A phenylalanine lay on one of the target's strands, offering a hydrophobic ring among many charged neighbors. The target was a single-stranded DNA-binding protein from Halanaerobiales, and the binder a 72-residue, two-helix miniprotein. All structures and effects on binding here were a model's predictions, and none was measured.

Target sequence: MLNHIVLIGRLVRDPELRYISNGTAVSNFTLAVERNYTNQQGERDVDFIRIVTWRKLAETCAHHLGKGRLVAVEGSLQISSSEKDGRTYTNPQVIANEVRFLDWPNDNNRDNRSTNNTNATNNNNNDSGNDTTDNFDIDDNFDVPF

Starting binder: SGGGEDEAYRARRRRMLRVWIRSLSRQIERKAEELREFIEEGNYEPAAMAAEDLAWSINLLEYFIEELAALQ

Computed backbone of the complex, before any changes:
């Protein structure tokens, strides 16, 4: 059996991260995928596709992605459906196996943050690097333990 | 650093949000019509599912509108 979907789009809002009763992480976000053609009114329609991530991928997405970020999602389509009188009612989701970050946080924003202080806030004040400088010069060099 | 770069980002975001709002508004109109049809036919289980889907779309539209207003 084959069930494989690949999407490229932008997050419409920040991911939501939750833990279910057994401690497993789950994260949800919505991807805006613009169609490559225009409708009869000359406008591009947009598909808003629900993405579900589990376990480490959920934590990675929730910690590193935010609204407006461009990503590629690879996974499987899951549709719950019911049928009555020849009509089909569907609720599609993509269960992600992989999410690739296709853009970096704006490097200019890092520079902006470094002028305020290199410092405390993006580290959750774990050390001297904190303040408004979550994206200052060291972010690309910032070593994440996980 | 540059205020011009932040304004360029915000301008792109506003334009993107307007496209998304227009598209989602058209989808909401279609979903509302579908819901009405299910109710008129007495198809209440599909109507409840359609109402939930519509509510999800309206919540997303509200979020886009609030973000666009904050970027003005």
């Amino acid at each position: 059996m084959l069930n494989h979907i690949v999407l490229i789009g932008r997050l419409v809002r920040d991911p939501e991260l939750r833990y279910i009763s057994n401690g497993t992480a789950v994260s949800n976000f919505t991807l805006a995928v613009e169609r490559n053609y225009t409708n009869q009114q000359g406008e591009r329609d947009v598909d808003f596709i629900r993405i579900v991530t589990w376990r480490k991928l959920a934590e990675t997405c929730a910690h590193h992605l935010g609204k407006g970020r461009l990503v590629a999602v690879e996974g499987s389509l899951q549709i719950s459906s019911s049928e009555k009188d020849g009509r089909t009612y569907t609720n599609p989701q993509v269960i992600a196996n992989e999410v690739r970050f296709l853009d970096w946080p704006n490097d200019n924003n890092r520079d902006n943050r470094s002028t305020n202080n290199t410092n405390a806030t993006n580290n959750n004040n774990n050390d001297s690097g904190n303040d408004t400088t979550d994206n200052f010069d060291i972010d690309d060099n910032f070593d994440v333990p996980f | 650093s540059g205020g011009g770069e932040d304004e360029a980002y915000r301008a792109r975001r506003r334009r993107m949000l307007r496209v998304w709002i227009r598209s989602l508004s058209r989808q909401i109109e279609r979903k509302a019509e579908e819901l009405r049809e299910f109710i008129e036919e007495g198809n209440y289980e599909p109507a409840a599912m359609a109402a939930e889907d519509l509510a999800w779309s309206i919540n997303l539209l509200e979020y886009f509108i609030e973000e666009l207003a904050a970027l003005q």

That ring was target Phe48. Binder Trp20 and Leu24 on the first helix, and Leu60 and Phe64 on the second, all rested against it. Each round mutated the best design so far and was compared with it.

Round 1 was Gly2Leu/Glu5Lys/Arg13Leu/Glu67Lys. Binder Gly2 and Glu5 had no lasting contacts, Arg13 hydrogen-bonded to the backbone of target Val12, and Glu67 formed a salt bridge with target Lys67. On the matter of these mutations, predicted binding suffered. The variant found no reliable placement and was dropped. Setting lysine against lysine plausibly caused repulsion, though that mutation was not tested alone.

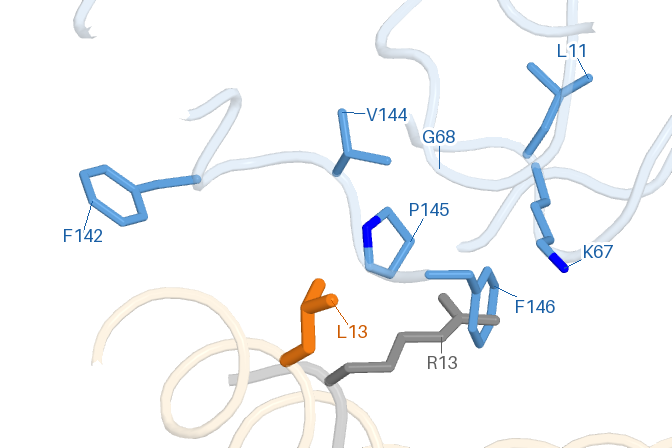
Arg13Leu near target Leu11, Lys67 and Gly68, with the old side chain gray, the new one orange and target residues blue. These views use one predicted model apiece and draw its polar contacts as dashes; the text goes by what most predictions agree on, which may be fewer bonds.

Round 2 was Ser1Gly/Arg13Tyr/Phe38Leu/Asn59Glu. Binder Ser1 was free of the target, Arg13 bonded to the target's Val12 backbone, Phe38 leaned on target Tyr89, and Asn59 hydrogen-bonded to target Arg13. The modelled interaction kept about the same strength, and the start was retained. Binder Tyr13 only grazed target Lys67, Leu38 lost contact, and Glu59 made a salt bridge with target Arg13. The changes may have offset one another or each mattered little.

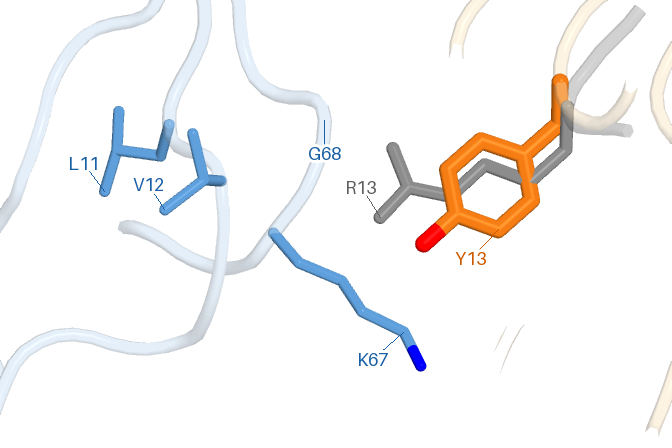
Arg13Tyr beside target Leu11, Val12, Lys67 and Gly68.

Round 3 was Met49Ser/Leu60Asp/Glu67Lys. Binder Met49 brushed target Ser82 and Tyr89, Leu60 packed against target Val12 and Phe48, and Glu67 paired with target Lys67. The predicted verdict on this set: probable impairment. No dependable complex emerged, and it was discarded. Besides repeating the charge reversal, it put a carboxylate on a hydrophobic patch, where shedding water would be costly.

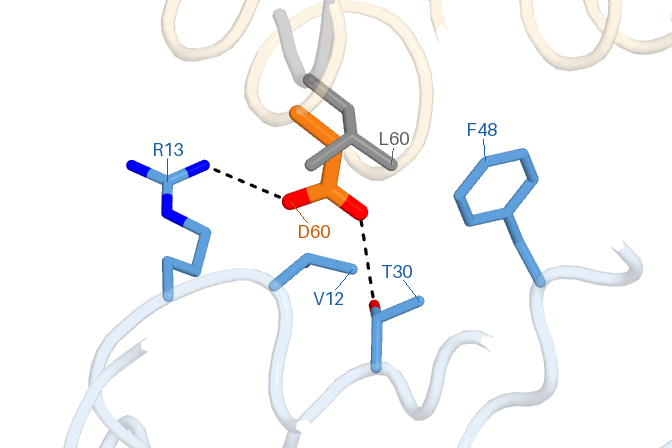
Leu60Asp among target Val12, Arg13, Thr30 and Phe48.

Round 4 was Ser23Asp alone. This first-helix serine fitted against target Asp45 and Val46 and hydrogen-bonded to the latter's backbone. The computed effect on binding was unfavorable. The model could not place the variant with confidence, so serine stayed. Aspartate is larger, cannot normally donate a hydrogen bond, and would sit beside an acidic target residue, any of which could explain the loss.

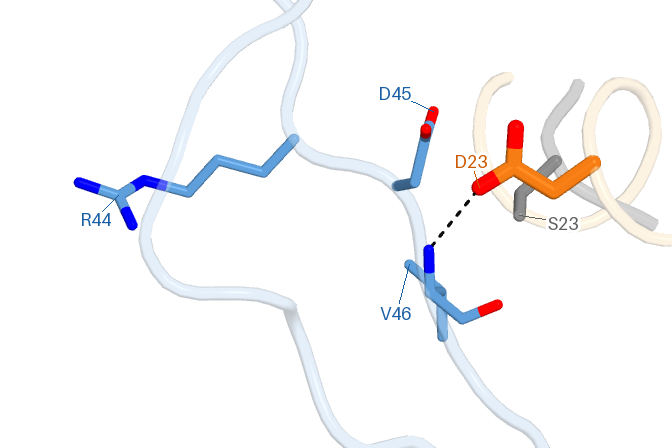
Ser23Asp next to target Arg44, Asp45 and Val46.

Round 5 was Gly2Ser, in the binder's N-terminal loop, where glycine had no persistent partner. When it came to this mutation, predicted binding stayed about where it was, and the start remained in use. Serine found no partner either. Elsewhere, binder Arg13 met target Lys67 and binder Pro46 left target Tyr89, apparently with little net effect.

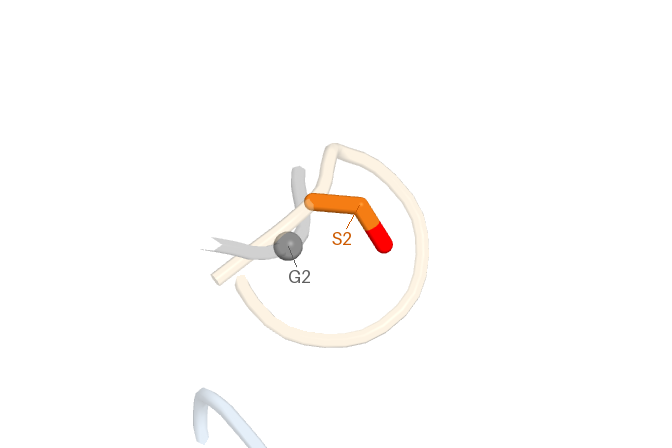
Gly2Ser, with the old binder laid onto the new pose and no target residue close enough to draw.

Round 6 was Val19Leu, at a first-helix position that skimmed target Glu34, Arg44 and Val46. Computed for this variant: essentially unaltered binding, so it was not kept. Leucine settled against target Glu34 and Val46, but the binder shifted. Among other rearrangements, binder Leu60 lost target Val12, so the added packing may have been paid for elsewhere.

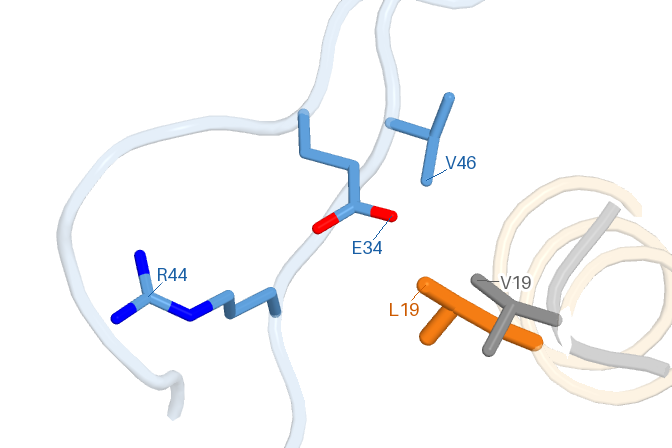
Val19Leu facing target Glu34, Arg44 and Val46.

Round 7 was Arg13Lys, replacing the binder arginine that bonded to the backbone of target Val12. Here, predicted binding was largely unaffected, and arginine was retained. The new lysine lay near the like charge of target Lys67, and binder Met16 slipped off target Arg10. As with tyrosine in round 2, the backbone bond appeared dispensable.

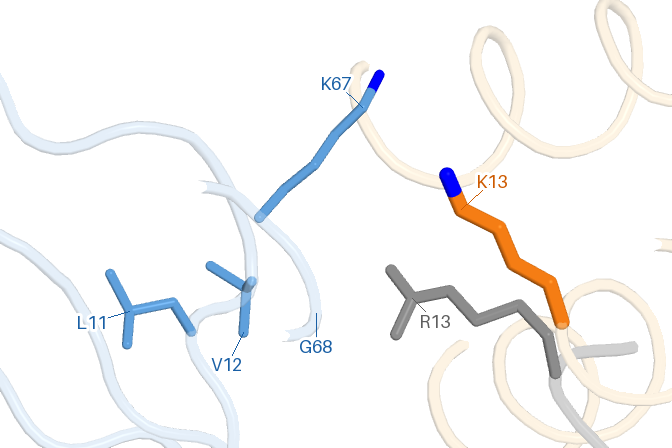
Arg13Lys beside target Leu11, Val12, Lys67 and Gly68.

Round 8 was Ser1Gly, at the binder's tip, which had no regular contact with the target. The modelled interaction held roughly its previous strength, and the mutation was set aside. Glycine stayed unengaged too. Binder Pro46 again left target Tyr89, suggesting a marginal contact.

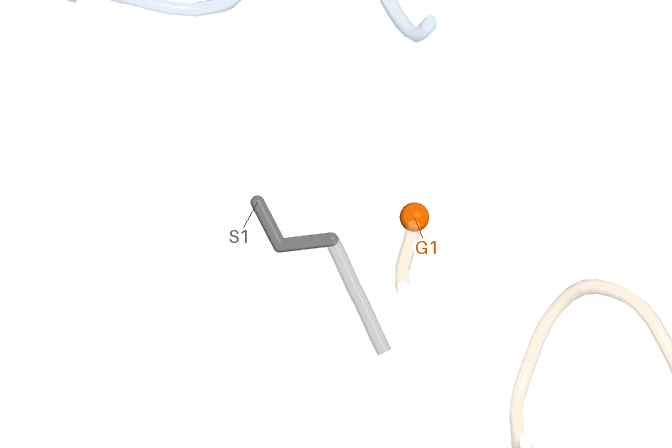
Ser1Gly, with the old binder superposed on the new pose and no target residue near enough to show.

Round 9 was Gln27Met/Phe38Trp/Leu60Arg. Binder Gln27 hydrogen-bonded to the backbone of target Val46, Phe38 touched target Tyr89, and Leu60 covered target Val12 and Phe48. The predicted verdict: probable severe impairment. The variant had no trustworthy pose and was abandoned. Both charges had now fared poorly at binder position 60, consistent with a need for a nonpolar side chain, though other mutations accompanied each.

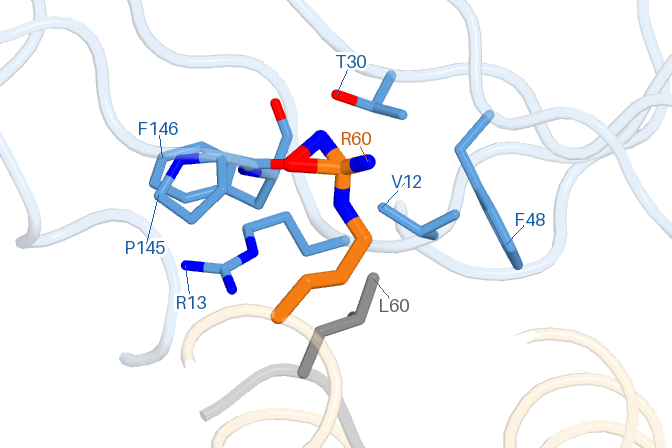
Leu60Arg among target Val12, Arg13, Thr30 and Phe48.

Round 10 was Gln27Asn/Asn43Val/Glu67Asp. Binder Gln27 bonded to the target's Val46 backbone, Asn43 in the connecting loop hardly reached target Lys84 and Asp85, and Glu67 paired with target Lys67. The computed effect on binding was favorable, and this became the best design so far.

Binder Asn27 gave up the backbone bond, Asp67 kept the salt bridge, and Val43 packed against target Lys84 and Arg87, whose long side chains offer nonpolar surface. Binder Glu34 reached target Tyr89, Glu45 gained a backbone hydrogen bond with target Ser82, and Pro46 moved onto target Glu83. A closer fit around the binder's turn seemed a likely reason, although no single mutation could be credited.

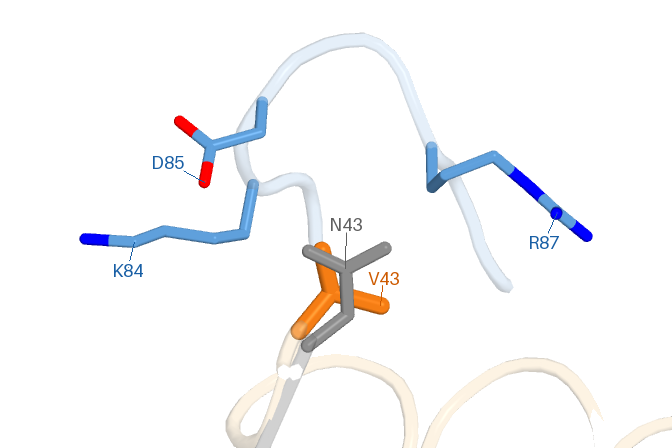
Asn43Val near target Lys84, Asp85 and Arg87, with the old binder laid onto the new pose.

Round 11 was Arg12Ile/Trp56Tyr/Ser57Leu/Asp67Asn. Binder Arg12 and Ser57 had no stable contacts, Trp56 lay against target Thr30 and Arg50, and Asp67 paired with target Lys67. With these mutations, predicted binding got much worse, and the round 10 design stood.

Binder Tyr56 hydrogen-bonded to target Thr30 and still touched target Arg50, while Asn67 reduced the salt bridge to a hydrogen bond. Ile12 scarcely met the target and Leu57 stayed clear. The binder shifted, losing its new contacts with target Ser82 and Glu83. The smaller ring and missing charge could both have contributed.

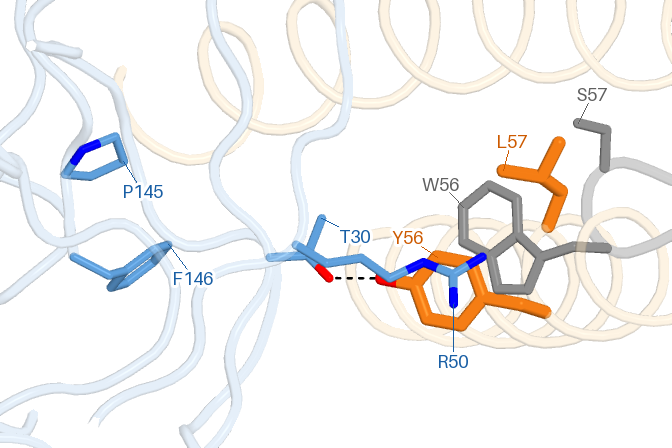
Trp56Tyr/Ser57Leu with target Thr30, Arg50, Pro145 and Phe146.

Round 12 was Glu34Met/Glu45Phe/Tyr63Leu. Binder Glu34 touched target Tyr89, Glu45 had its backbone bond with target Ser82, and Tyr63 packed against target Arg13 and Lys67, hydrogen-bonding to the lysine. Computed for this set: weaker binding, so it was rejected.

Binder Met34 lost contact, Phe45 lay on target Arg87 and Thr88, and Leu63 kept only target Arg13. In the shifted pose, binder Phe38 left target Arg87 and Tyr89, and binder Glu41 lost its salt bridge to that arginine. The added hydrophobicity seemingly failed to repay the disruption around the turn.

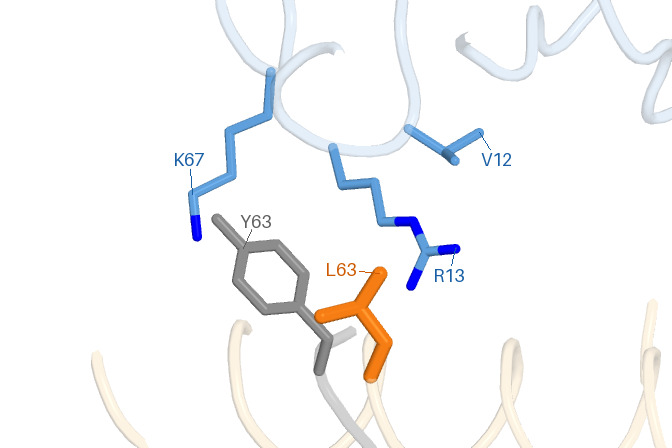
Tyr63Leu beside target Val12, Arg13 and Lys67.

Round 13 was Val19Tyr/Leu24Asp/Lys31Gly/Leu54Phe. Binder Val19 lightly touched target Glu34, Arg44 and Val46, Leu24 packed against target Phe48, and Lys31 and Leu54 had no steady partners. Predicted binding suffered greatly, and nothing was carried forward.

Binder Tyr19 hydrogen-bonded to target Glu34 and the target's Arg44 backbone, but Asp24 put a charge against target Phe48. Gly31 and Phe54 remained off the interface, and the binder moved, losing contacts with target Ser82, Arg87 and Tyr89. The misplaced charge or a helix-weakening glycine may have outweighed the new bonds.

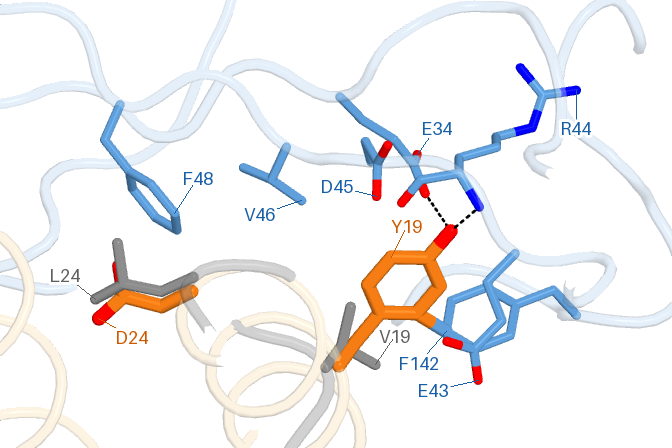
Val19Tyr/Leu24Asp near target Glu34, Arg44, Val46 and Phe48.

Round 14 was Asn59Glu alone, at the second-helix position that hydrogen-bonded to target Arg13. The modelled interaction stayed about as strong as that of the best design so far, and asparagine remained. Glutamate formed a salt bridge, as in round 2. Charged groups must give up water to pair, which may explain why it offered no advantage over the neutral bond.

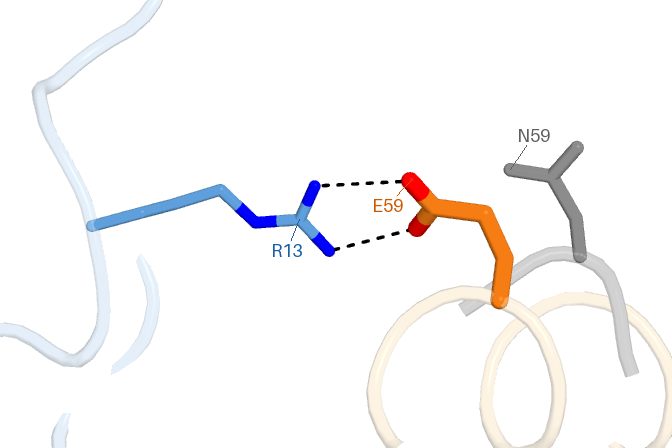
Asn59Glu opposite target Arg13.

Round 15 was Phe64Leu, where the binder's ring packed against target Val12 and Phe48. The predicted verdict: probable improvement, making this the best design so far. Leucine touched only target Val12, and binder Tyr63 lost its hydrogen bond to target Lys67. However, binder Trp56 reached target Phe48, Trp20 reached target Glu34, and Met16 regained target Arg10. The smaller hydrophobic side chain perhaps let the rest of the face settle closer.

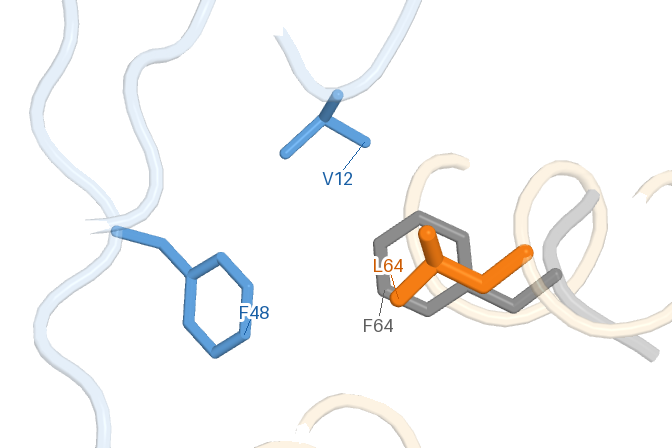
Phe64Leu beside target Val12 and Phe48.

Round 16 was Leu24Phe/Phe38Tyr/Glu41Trp/Met49Leu. Binder Leu24 touched target Phe48, Phe38 lay on target Arg87 and Tyr89, Glu41 paired with target Arg87, and Met49 stretched across target Ser80, Ser81, Ser82 and Tyr89. The computed effect on binding was strongly unfavorable. No convincing pose was found, and the round 15 design stood. Crowding and the removal of a salt bridge were plausible causes that could not be separated.

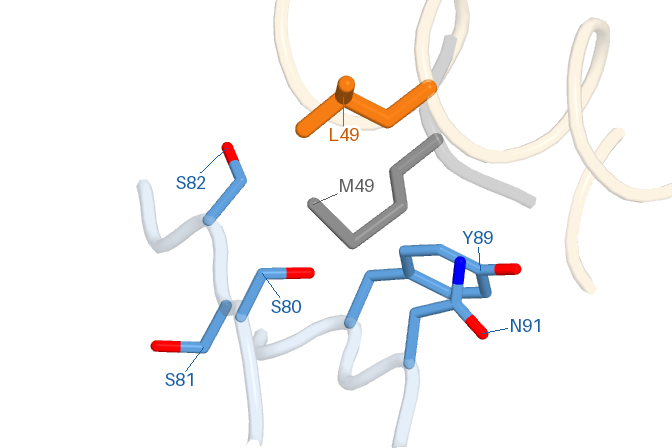
Met49Leu among target Ser80, Ser81, Ser82, Tyr89 and Asn91.

Round 17 was Gly2Pro, replacing the N-terminal glycine that had no settled target contact. When it came to this mutation, predicted binding got better, and it was carried forward. Proline made no lasting contact either, so the contacts did not explain the gain. It might have stiffened the approach to the first helix in a way serine had not.

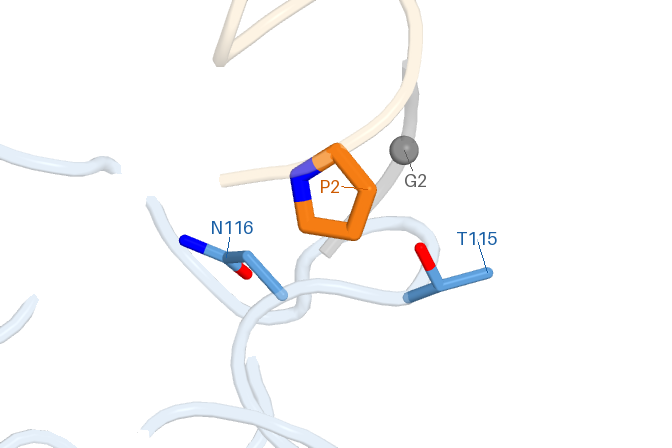
Gly2Pro near target Thr115 and Asn116, with the old binder laid onto the new pose.

Round 18 was Gly3Ser/Glu34Ile/Glu37Arg/Glu45Asp. Binder Gly3 and Glu37 had no steady partners, Glu34 touched target Tyr89, and Glu45 had a backbone bond with target Ser82 and rested on target Lys84. Computed for this set: tighter binding, and it was kept.

Binder Ser3 and Arg37 stayed off the target, Ile34 packed against target Tyr89, and Asp45 preserved the backbone bond. Binder Pro46 gained target Arg87, while Arg26 lost a bond to the target's Arg44 backbone. Isoleucine may suit the aromatic ring, and aspartate often stabilizes the start of a helix, but neither was tested alone.

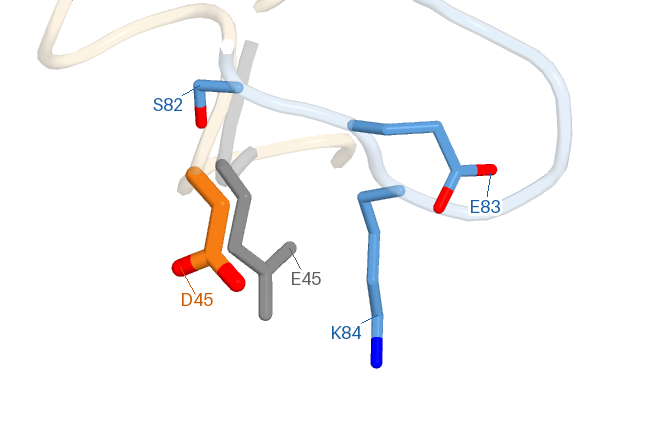
Glu45Asp beside target Ser82, Glu83 and Lys84.

This variant was the best overall, combining rounds 10, 15, 17 and 18. Its interface was confidently modelled, and its predicted binding was far better than the start's.

Final binder: SPSGEDEAYRARRRRMLRVWIRSLSRNIERKAEILRRFIEEGVYDPAAMAAEDLAWSINLLEYLIEDLAALQ

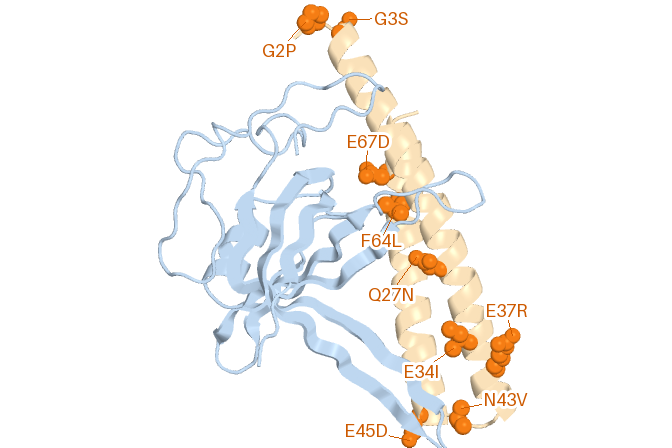
The final complex, with the target pale blue, the binder pale orange and side chains that differ from the start as orange spheres.

The predictions favored a hydrophobic face over target Val12, Val46 and Phe48, supplied by binder Trp20, Leu24, Trp56, Leu60 and Leu64, with leucine preferred to phenylalanine at 64. Beside it, they favored the small Ser23 hydrogen-bonding to the target's Val46 backbone. A second patch, around target Lys84, Arg87 and Tyr89, took nonpolar packing from binder Ile34, Phe38, Val43, Pro46 and Met49, with Asp45 making a backbone bond to target Ser82.

The favored design also matched charges: binder Arg26 met target Glu43 and Asp45, while binder Glu41, Asp53 and Asp67 met target Arg87, Arg50 and Lys67, respectively. Binder positions 1, 13, 19 and 59 tolerated some substitution. The predictions argued directly against aspartate at binder position 23. Less certainly, since these came in groups, they argued against charges at 24 or 60, losing the acid at 67, and bulky aromatic replacements around the turn.